The target was a Rap1a/Tai family immunity protein from Alcaligenaceae.

Target sequence: MFKKRMMSAAAFAAVMATSYSARADDFSSGNYWLPVCQSTVAAQNMLCLAYVRGVWDGITLHEELSKTAPYFCVPKNVTVGQLKDVFLKYLVDTPRNRHLSGDVLVMTSLMQAFPCKQGGSK

Starting minibinder sequence: SKREFVARLLRHPNARRALANVFGEEYAEDLYELMRAYAENGDPGFFSERAVVYFARDAWRELKEIES

Modelled complex:
């Protein structure tokens, strides 16, 4: 009897893990966010708005926990909608970077649009 | 509760103004409708419950600024 009981459970787990990892990268990239942020469908537009707000809050949390100076300085009365427009314009204008993660692209676009003056607060 | 928290925001006479001030005038009605569905039916739409509550906290902070 040469029925080999290969470790099928381990092989299945490895295959499943590999497959899921590949899909997660596309969800978070600029290639995903570009059409979402350009959409005229209210739900997708609000998803883009929410994403930008959440990334901004995550950056602020990191700055507070790490005691670092702000990476960018959003002026008073700038709306989240305006930040979304900044992110969208960066995605449109910079196709070479669309493969990068959405959080990096939000951060980069806000740093370019809203640089802090020397001695930024906090 | 989280639904009560959002419902209290929506009852405020300046709720729509606060949403417009924070997010932009073009989003205020859509966000209001989404929050109302969550408060009334427990349905956050395509958002998470946490995301809806998070937006409501932003709006409450703006309400305090309007009233100060």

All structures and binding outcomes described here were predicted by computation rather than measured.

Candidate 1 combined the binder substitutions F46M, Y54R and F55M. On the target, F46 had touched A43 and M46, Y54 had touched R53 and hydrogen-bonded to D57, and F55 had rested against A50 and R53. Relative to the starting design, the predicted outcome was a large gain, and this became the running best. Binder M46 kept target A43, M55 kept target A50, and R54 lay along target R53 and G54, forming a salt bridge with D57. Pairing opposite charges plausibly helped, although no substitution could be credited alone.

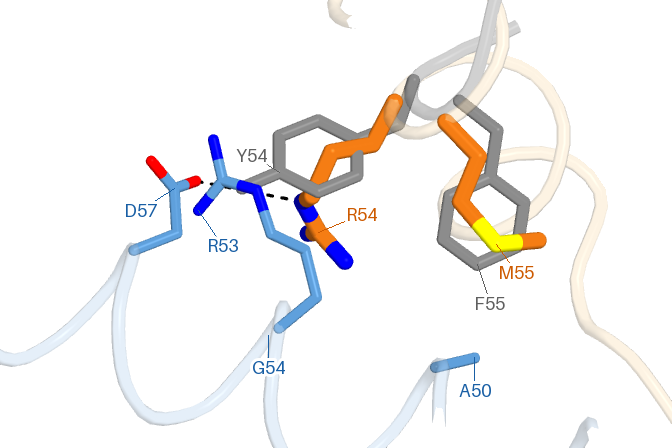
Y54R and F55M beside target A50, R53, G54 and D57, with old side chains gray, new ones orange and target residues blue. Only one of the repeated predictions is pictured each time, with dashes for its possible hydrogen bonds; the text follows the consensus of the predictions, so the two can differ.

Candidate 2 added K2D and M46L. Binder K2 had made no lasting target contact, while binder M46, in a loop, had touched target A43. There was reason to expect stronger binding, and both substitutions were carried forward. D2 stayed off the interface and L46 still touched target A43, so the contacts did not explain the gain.

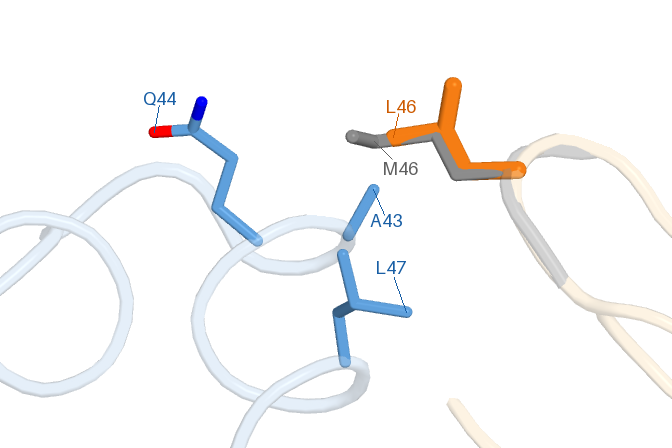
M46L beside target A43, Q44 and L47.

Candidate 3 carried G24S, L31F and D58Q. G24 had grazed target T79, L31 had rested against target M46, and D58 had formed a salt bridge with target R53. Together they greatly weakened predicted binding and were discarded. No reliable binding arrangement emerged. Losing the charge pair or crowding target M46 might have been responsible.

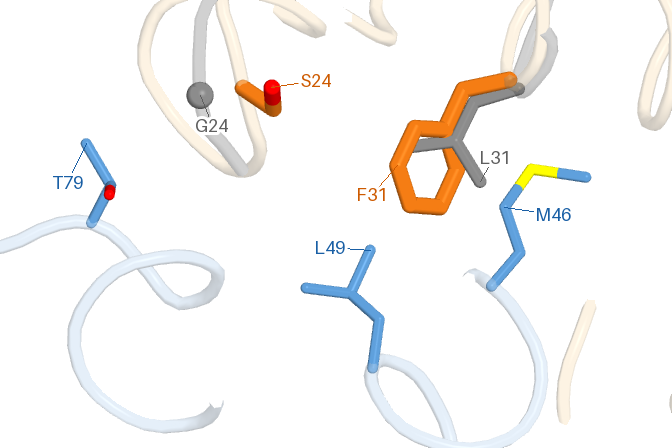
L31F and G24S, overlaid on the earlier design's pose, near target M46, L49 and T79.

Candidate 4 introduced A51M in helix 4, where alanine had made no consistent target contact. With this substitution, predicted binding fell sharply. M51 reached target A50, but binder R54 lost its contact with target G54. The longer side chain may have disturbed the fit of its helix.

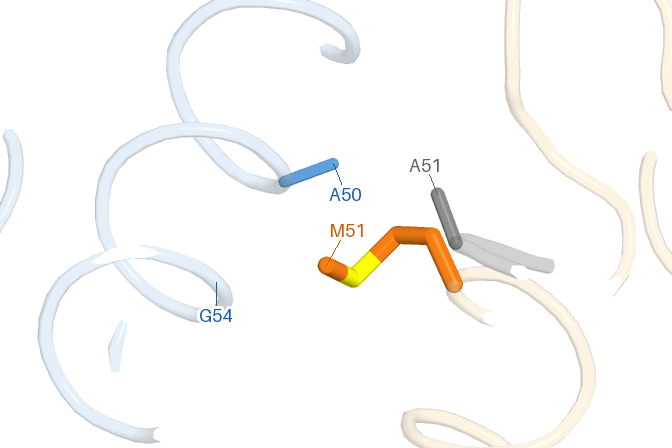
A51M beside target A50 and G54.

Candidate 5 paired F47Y with R54Y. Binder F47 had lain against target M46, L47 and A50, while R54 had touched target G54 and paired with D57. Against the running best, the computed outcome was a large loss. The binder could not be placed with confidence. Plausibly, it suffered from losing a salt bridge, bringing a hydroxyl onto a nonpolar patch, or both.

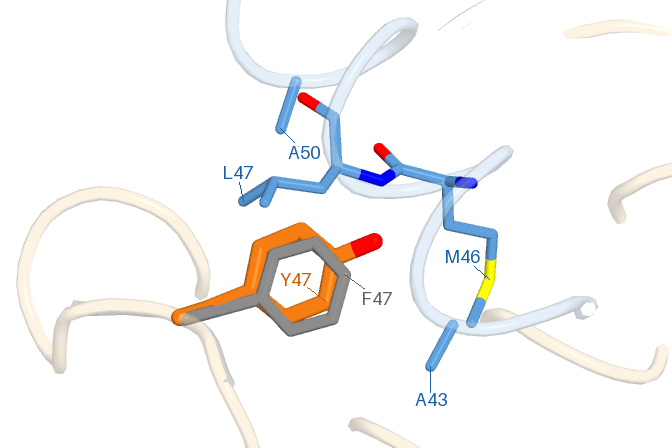
F47Y, overlaid on the earlier design's pose, near target A43, M46, L47 and A50.

Candidate 6 made the single substitution L46F, replacing a leucine that touched target A43. Much weaker binding was to be expected. The prediction settled on no dependable complex, suggesting that the rigid ring suited this loop less well than leucine.

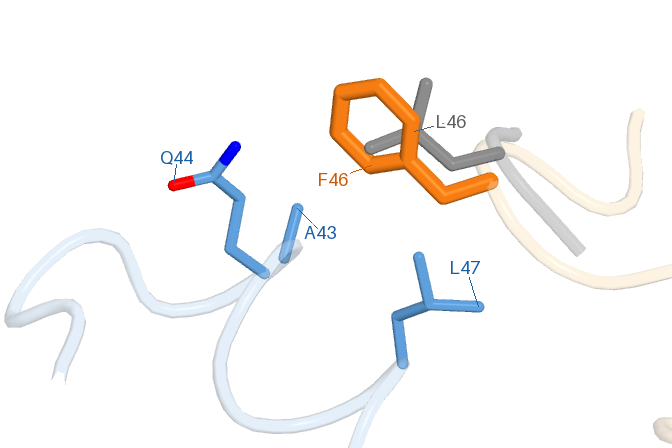
L46F beside target A43, Q44 and L47.

Candidate 7 combined L46V, F47Y and R54G. On the target, L46 had touched A43, F47 had covered M46, L47 and A50, and R54 had engaged G54 and D57. The set weakened modelled binding. V46 only brushed target A43, while Y47 kept the ring's contacts and hydrogen-bonded to the backbone of target A43 and L47. Binder G54 made a backbone hydrogen bond to target R53, which binder F23 now also touched. These additions apparently did not offset the lost salt bridge and reduced packing at position 46.

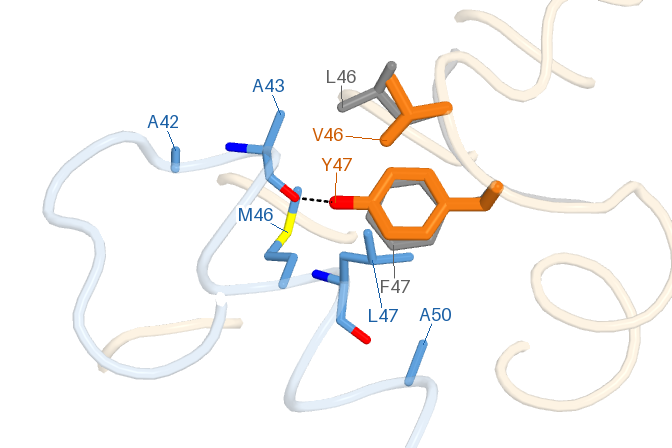
F47Y and L46V beside target A42, A43, M46, L47 and A50.

Candidate 8 introduced A20M in helix 2, where alanine had lightly touched target T79. When it was applied, predicted binding went down. M20 found no stable partner on the target, and the contacts offered little explanation.

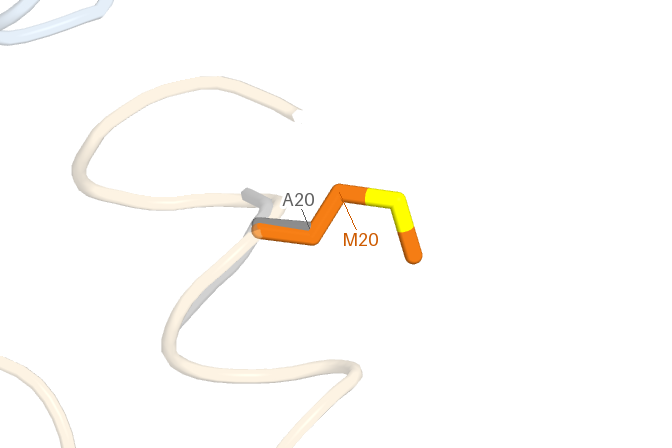
A20M, with no target residue near enough to be drawn.

Candidate 9 carried D30L in helix 3, where aspartate had rested against target M46. The predicted result was a large loss relative to the running best. No trustworthy binding geometry was found, leaving the cause uncertain. A nonpolar neighbour on the target was evidently not enough to make this a good site for leucine.

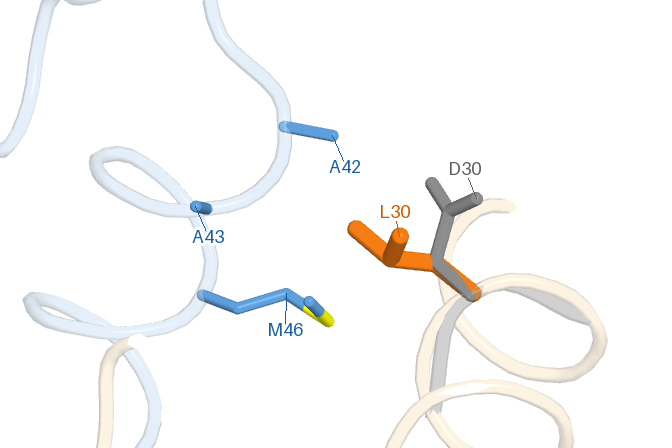
D30L, overlaid on the earlier design's pose, near target A42, A43 and M46.

Candidate 10 combined G24H, Y27E and M55H. G24 had grazed target T79, and M55 had touched target A50. Y27 had lain against target L49, G81 and K84, hydrogen-bonding to N45 and K84. There were grounds to expect far weaker binding. The new contacts could not be assigned reliably, but exchanging a well-packed ring for a short, charged side chain was a likely contributor.

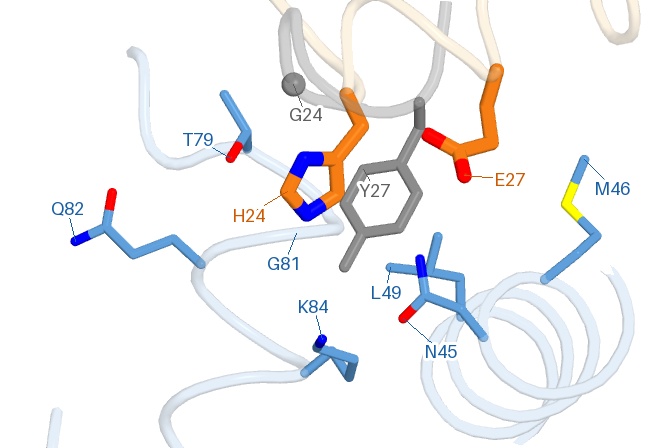
Y27E and G24H near target N45, L49, T79, G81 and K84.

Candidate 11 paired Y27F with L31Y. Besides its ring contacts, Y27 had hydrogen-bonded to target N45 and K84, while L31 had touched target M46. The pair was predicted to weaken binding greatly, and the binder's placement became uncertain. Phenylalanine lacks tyrosine's hydrogen-bonding hydroxyl, and a ring at position 31 may have been too bulky, as also suspected for candidate 3.

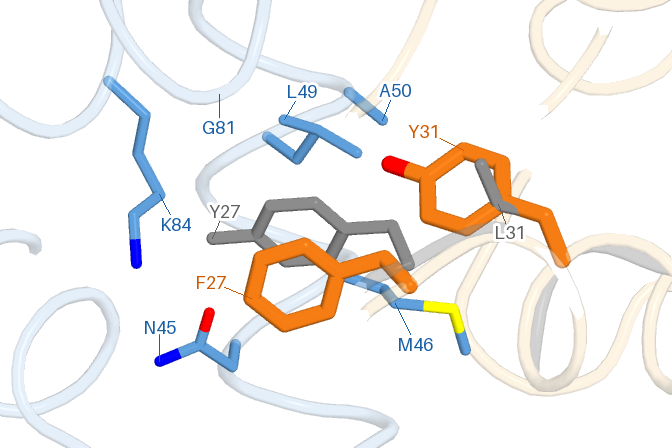
Y27F and L31Y, overlaid on the earlier design's pose, near target N45, M46, L49 and K84.

Candidate 12 carried F23T and D30I. F23 had nestled against target L49 and V80, with a backbone hydrogen bond to G81, and D30 had touched target M46. With both applied, computed binding dropped steeply. No convincing complex formed. Threonine may have been too small to replace the ring, although candidate 9 suggested that a hydrophobic residue at position 30 could be costly by itself.

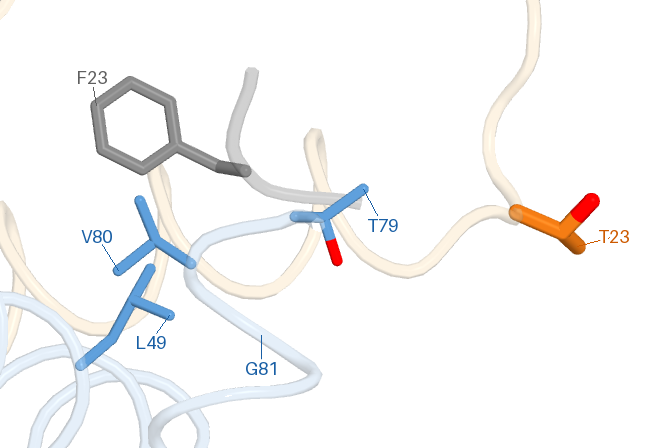
F23T, overlaid on the earlier design's pose, near target L49, T79, V80 and G81.

Candidate 13 combined F23Q, Y27F and D30S. F23 and Y27 had shared the target surface around L49 and G81, and D30 had adjoined target M46. Compared with the running best, the modelled outcome was a large loss. The binding arrangement was unresolved. Removing the ring at 23, the hydroxyl at 27 or the carboxylate at 30 could each have contributed.

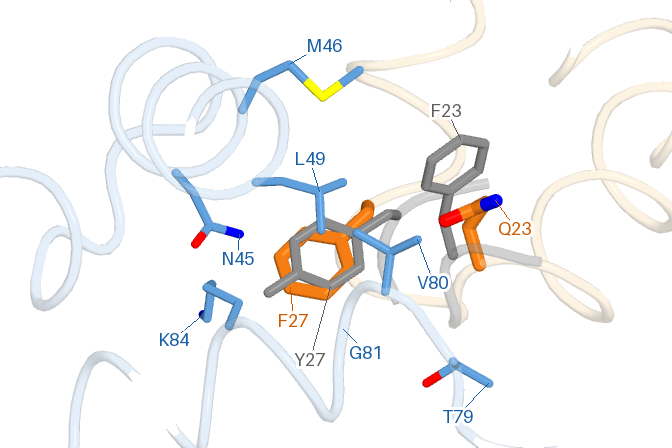
Y27F and F23Q near target N45, L49, V80, G81 and K84.

Candidate 14 introduced H12Y, N21R and R54Y. H12 had lacked a lasting target contact, N21 had brushed target T79, and R54 had engaged target G54 and D57. There was reason to expect much weaker binding. Y12 and R21 changed little at the interface, but Y54 held no steady contact. Binder L34 reached target M46, and binder E26 approached the similarly negative target D85. The missing salt bridge seemed the likeliest cause.

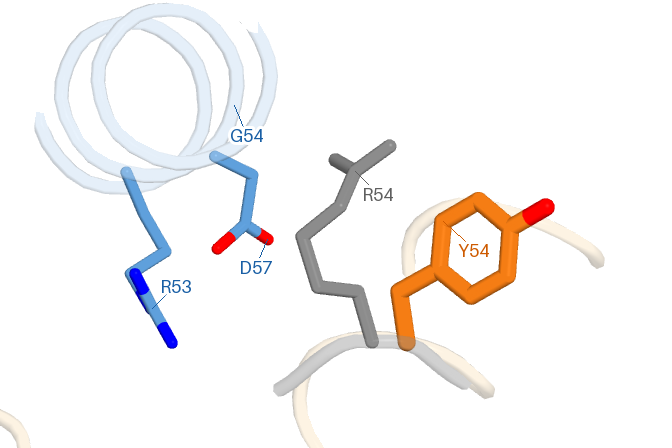
R54Y beside target R53, G54 and D57.

Candidate 15 paired F23Y with R54Y. F23 had contacted target L49, V80 and G81, and R54 had formed the salt bridge with target D57. The substitutions weakened predicted binding. Y23 kept those contacts and added target R53, while Y54 touched and hydrogen-bonded to target R53 and D57. Binder L34 again met target M46, and binder E26 neared target D85. Neutral hydrogen bonds apparently did not replace the charge pair, although R54Y was never tested alone.

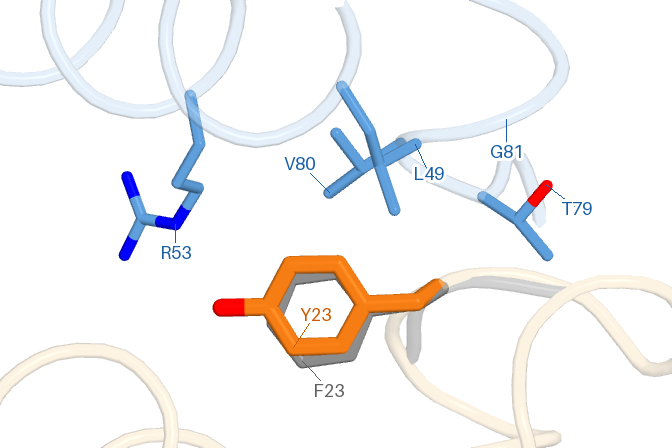
F23Y beside target L49, R53, T79, V80 and G81.

Candidate 16 made the single substitution F47L, where the ring had covered target M46, L47 and A50. With it, predicted binding rose sharply, and this became the running best. Binder L47 kept the same partners, binder L34 gained target M46, and binder L46 gained target Q44. The smaller side chain may have let neighbouring residues settle closer. That apparently outweighed the loss of the hydrogen bond from Y27 to target N45 and the approach of E26 to target D85.

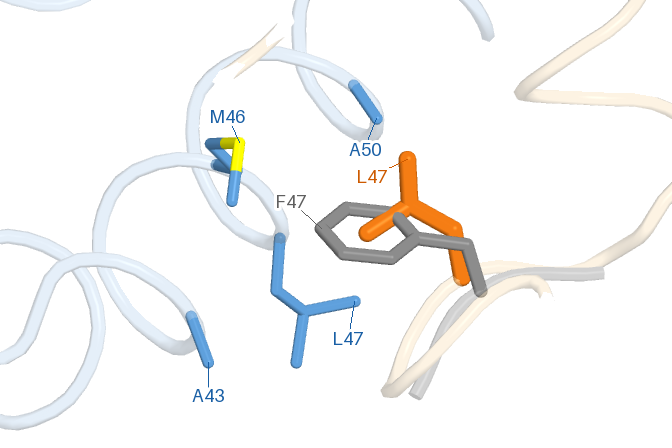
F47L beside target A43, M46, L47 and A50.

Candidate 17 applied L46F to this running best, in which binder L46 touched target A43, Q44 and L47. The predicted outcome was a loss. F46 contacted target A43 and M46, while binder L47 lost its contact with target M46. The ring may have competed with its neighbour for the same surface.

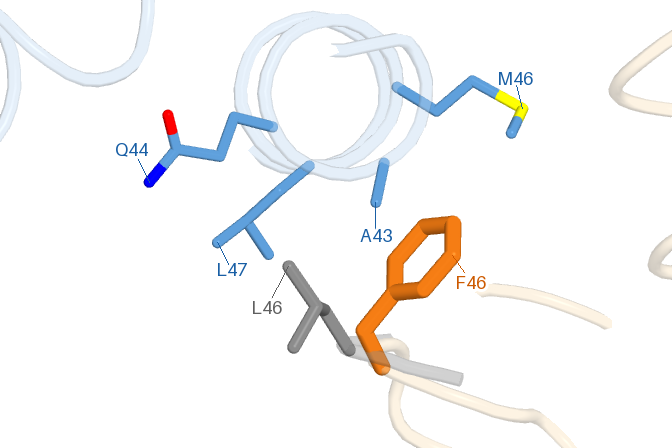
L46F beside target A43, Q44, M46 and L47.

The best design overall was candidate 16, which was predicted to bind far more strongly than the starting design. Its net substitutions were K2D, F46L, F47L, Y54R and F55M.

Final sequence: SDREFVARLLRHPNARRALANVFGEEYAEDLYELMRAYAENGDPGLLSERAVVRMARDAWRELKEIES

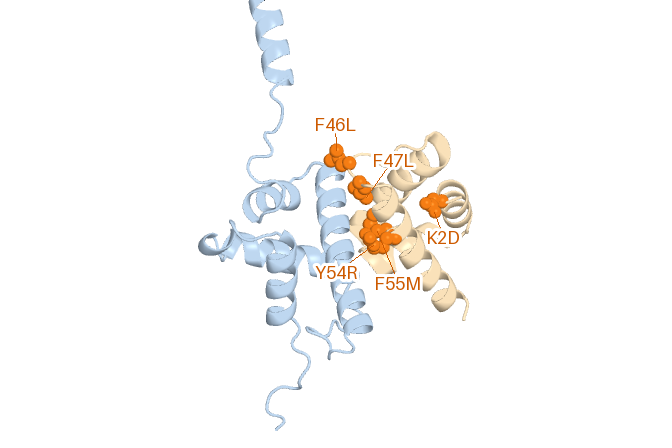
The whole final complex, with the target pale blue, the binder pale orange and side chains that differ from the start as orange spheres.

Against this target, the predictions favored medium-sized aliphatic side chains over the largely nonpolar patch formed by target A43, M46, L47 and A50. Leucine outperformed phenylalanine at binder positions 46 and 47 in single substitutions, and binder L31, L34 and M55 completed the packing. Beside that patch they favored complementary charges, with binder R54 facing target D57 and binder D58 facing target R53. Around target L49, V80, G81 and K84, they favored keeping the aromatic binder residues F23 and Y27, supported by backbone hydrogen bonds from V22 and F23. The evidence for these charged and aromatic positions came only from combined substitutions.

The predictions disfavored methionine in place of binder A20 or A51 and leucine in place of D30. With less certainty, they also disfavored rings at binder position 31 and any tested replacement of R54. Added bulk or extra hydrogen bonds did not raise predicted binding when they came at the expense of existing packing or a salt bridge.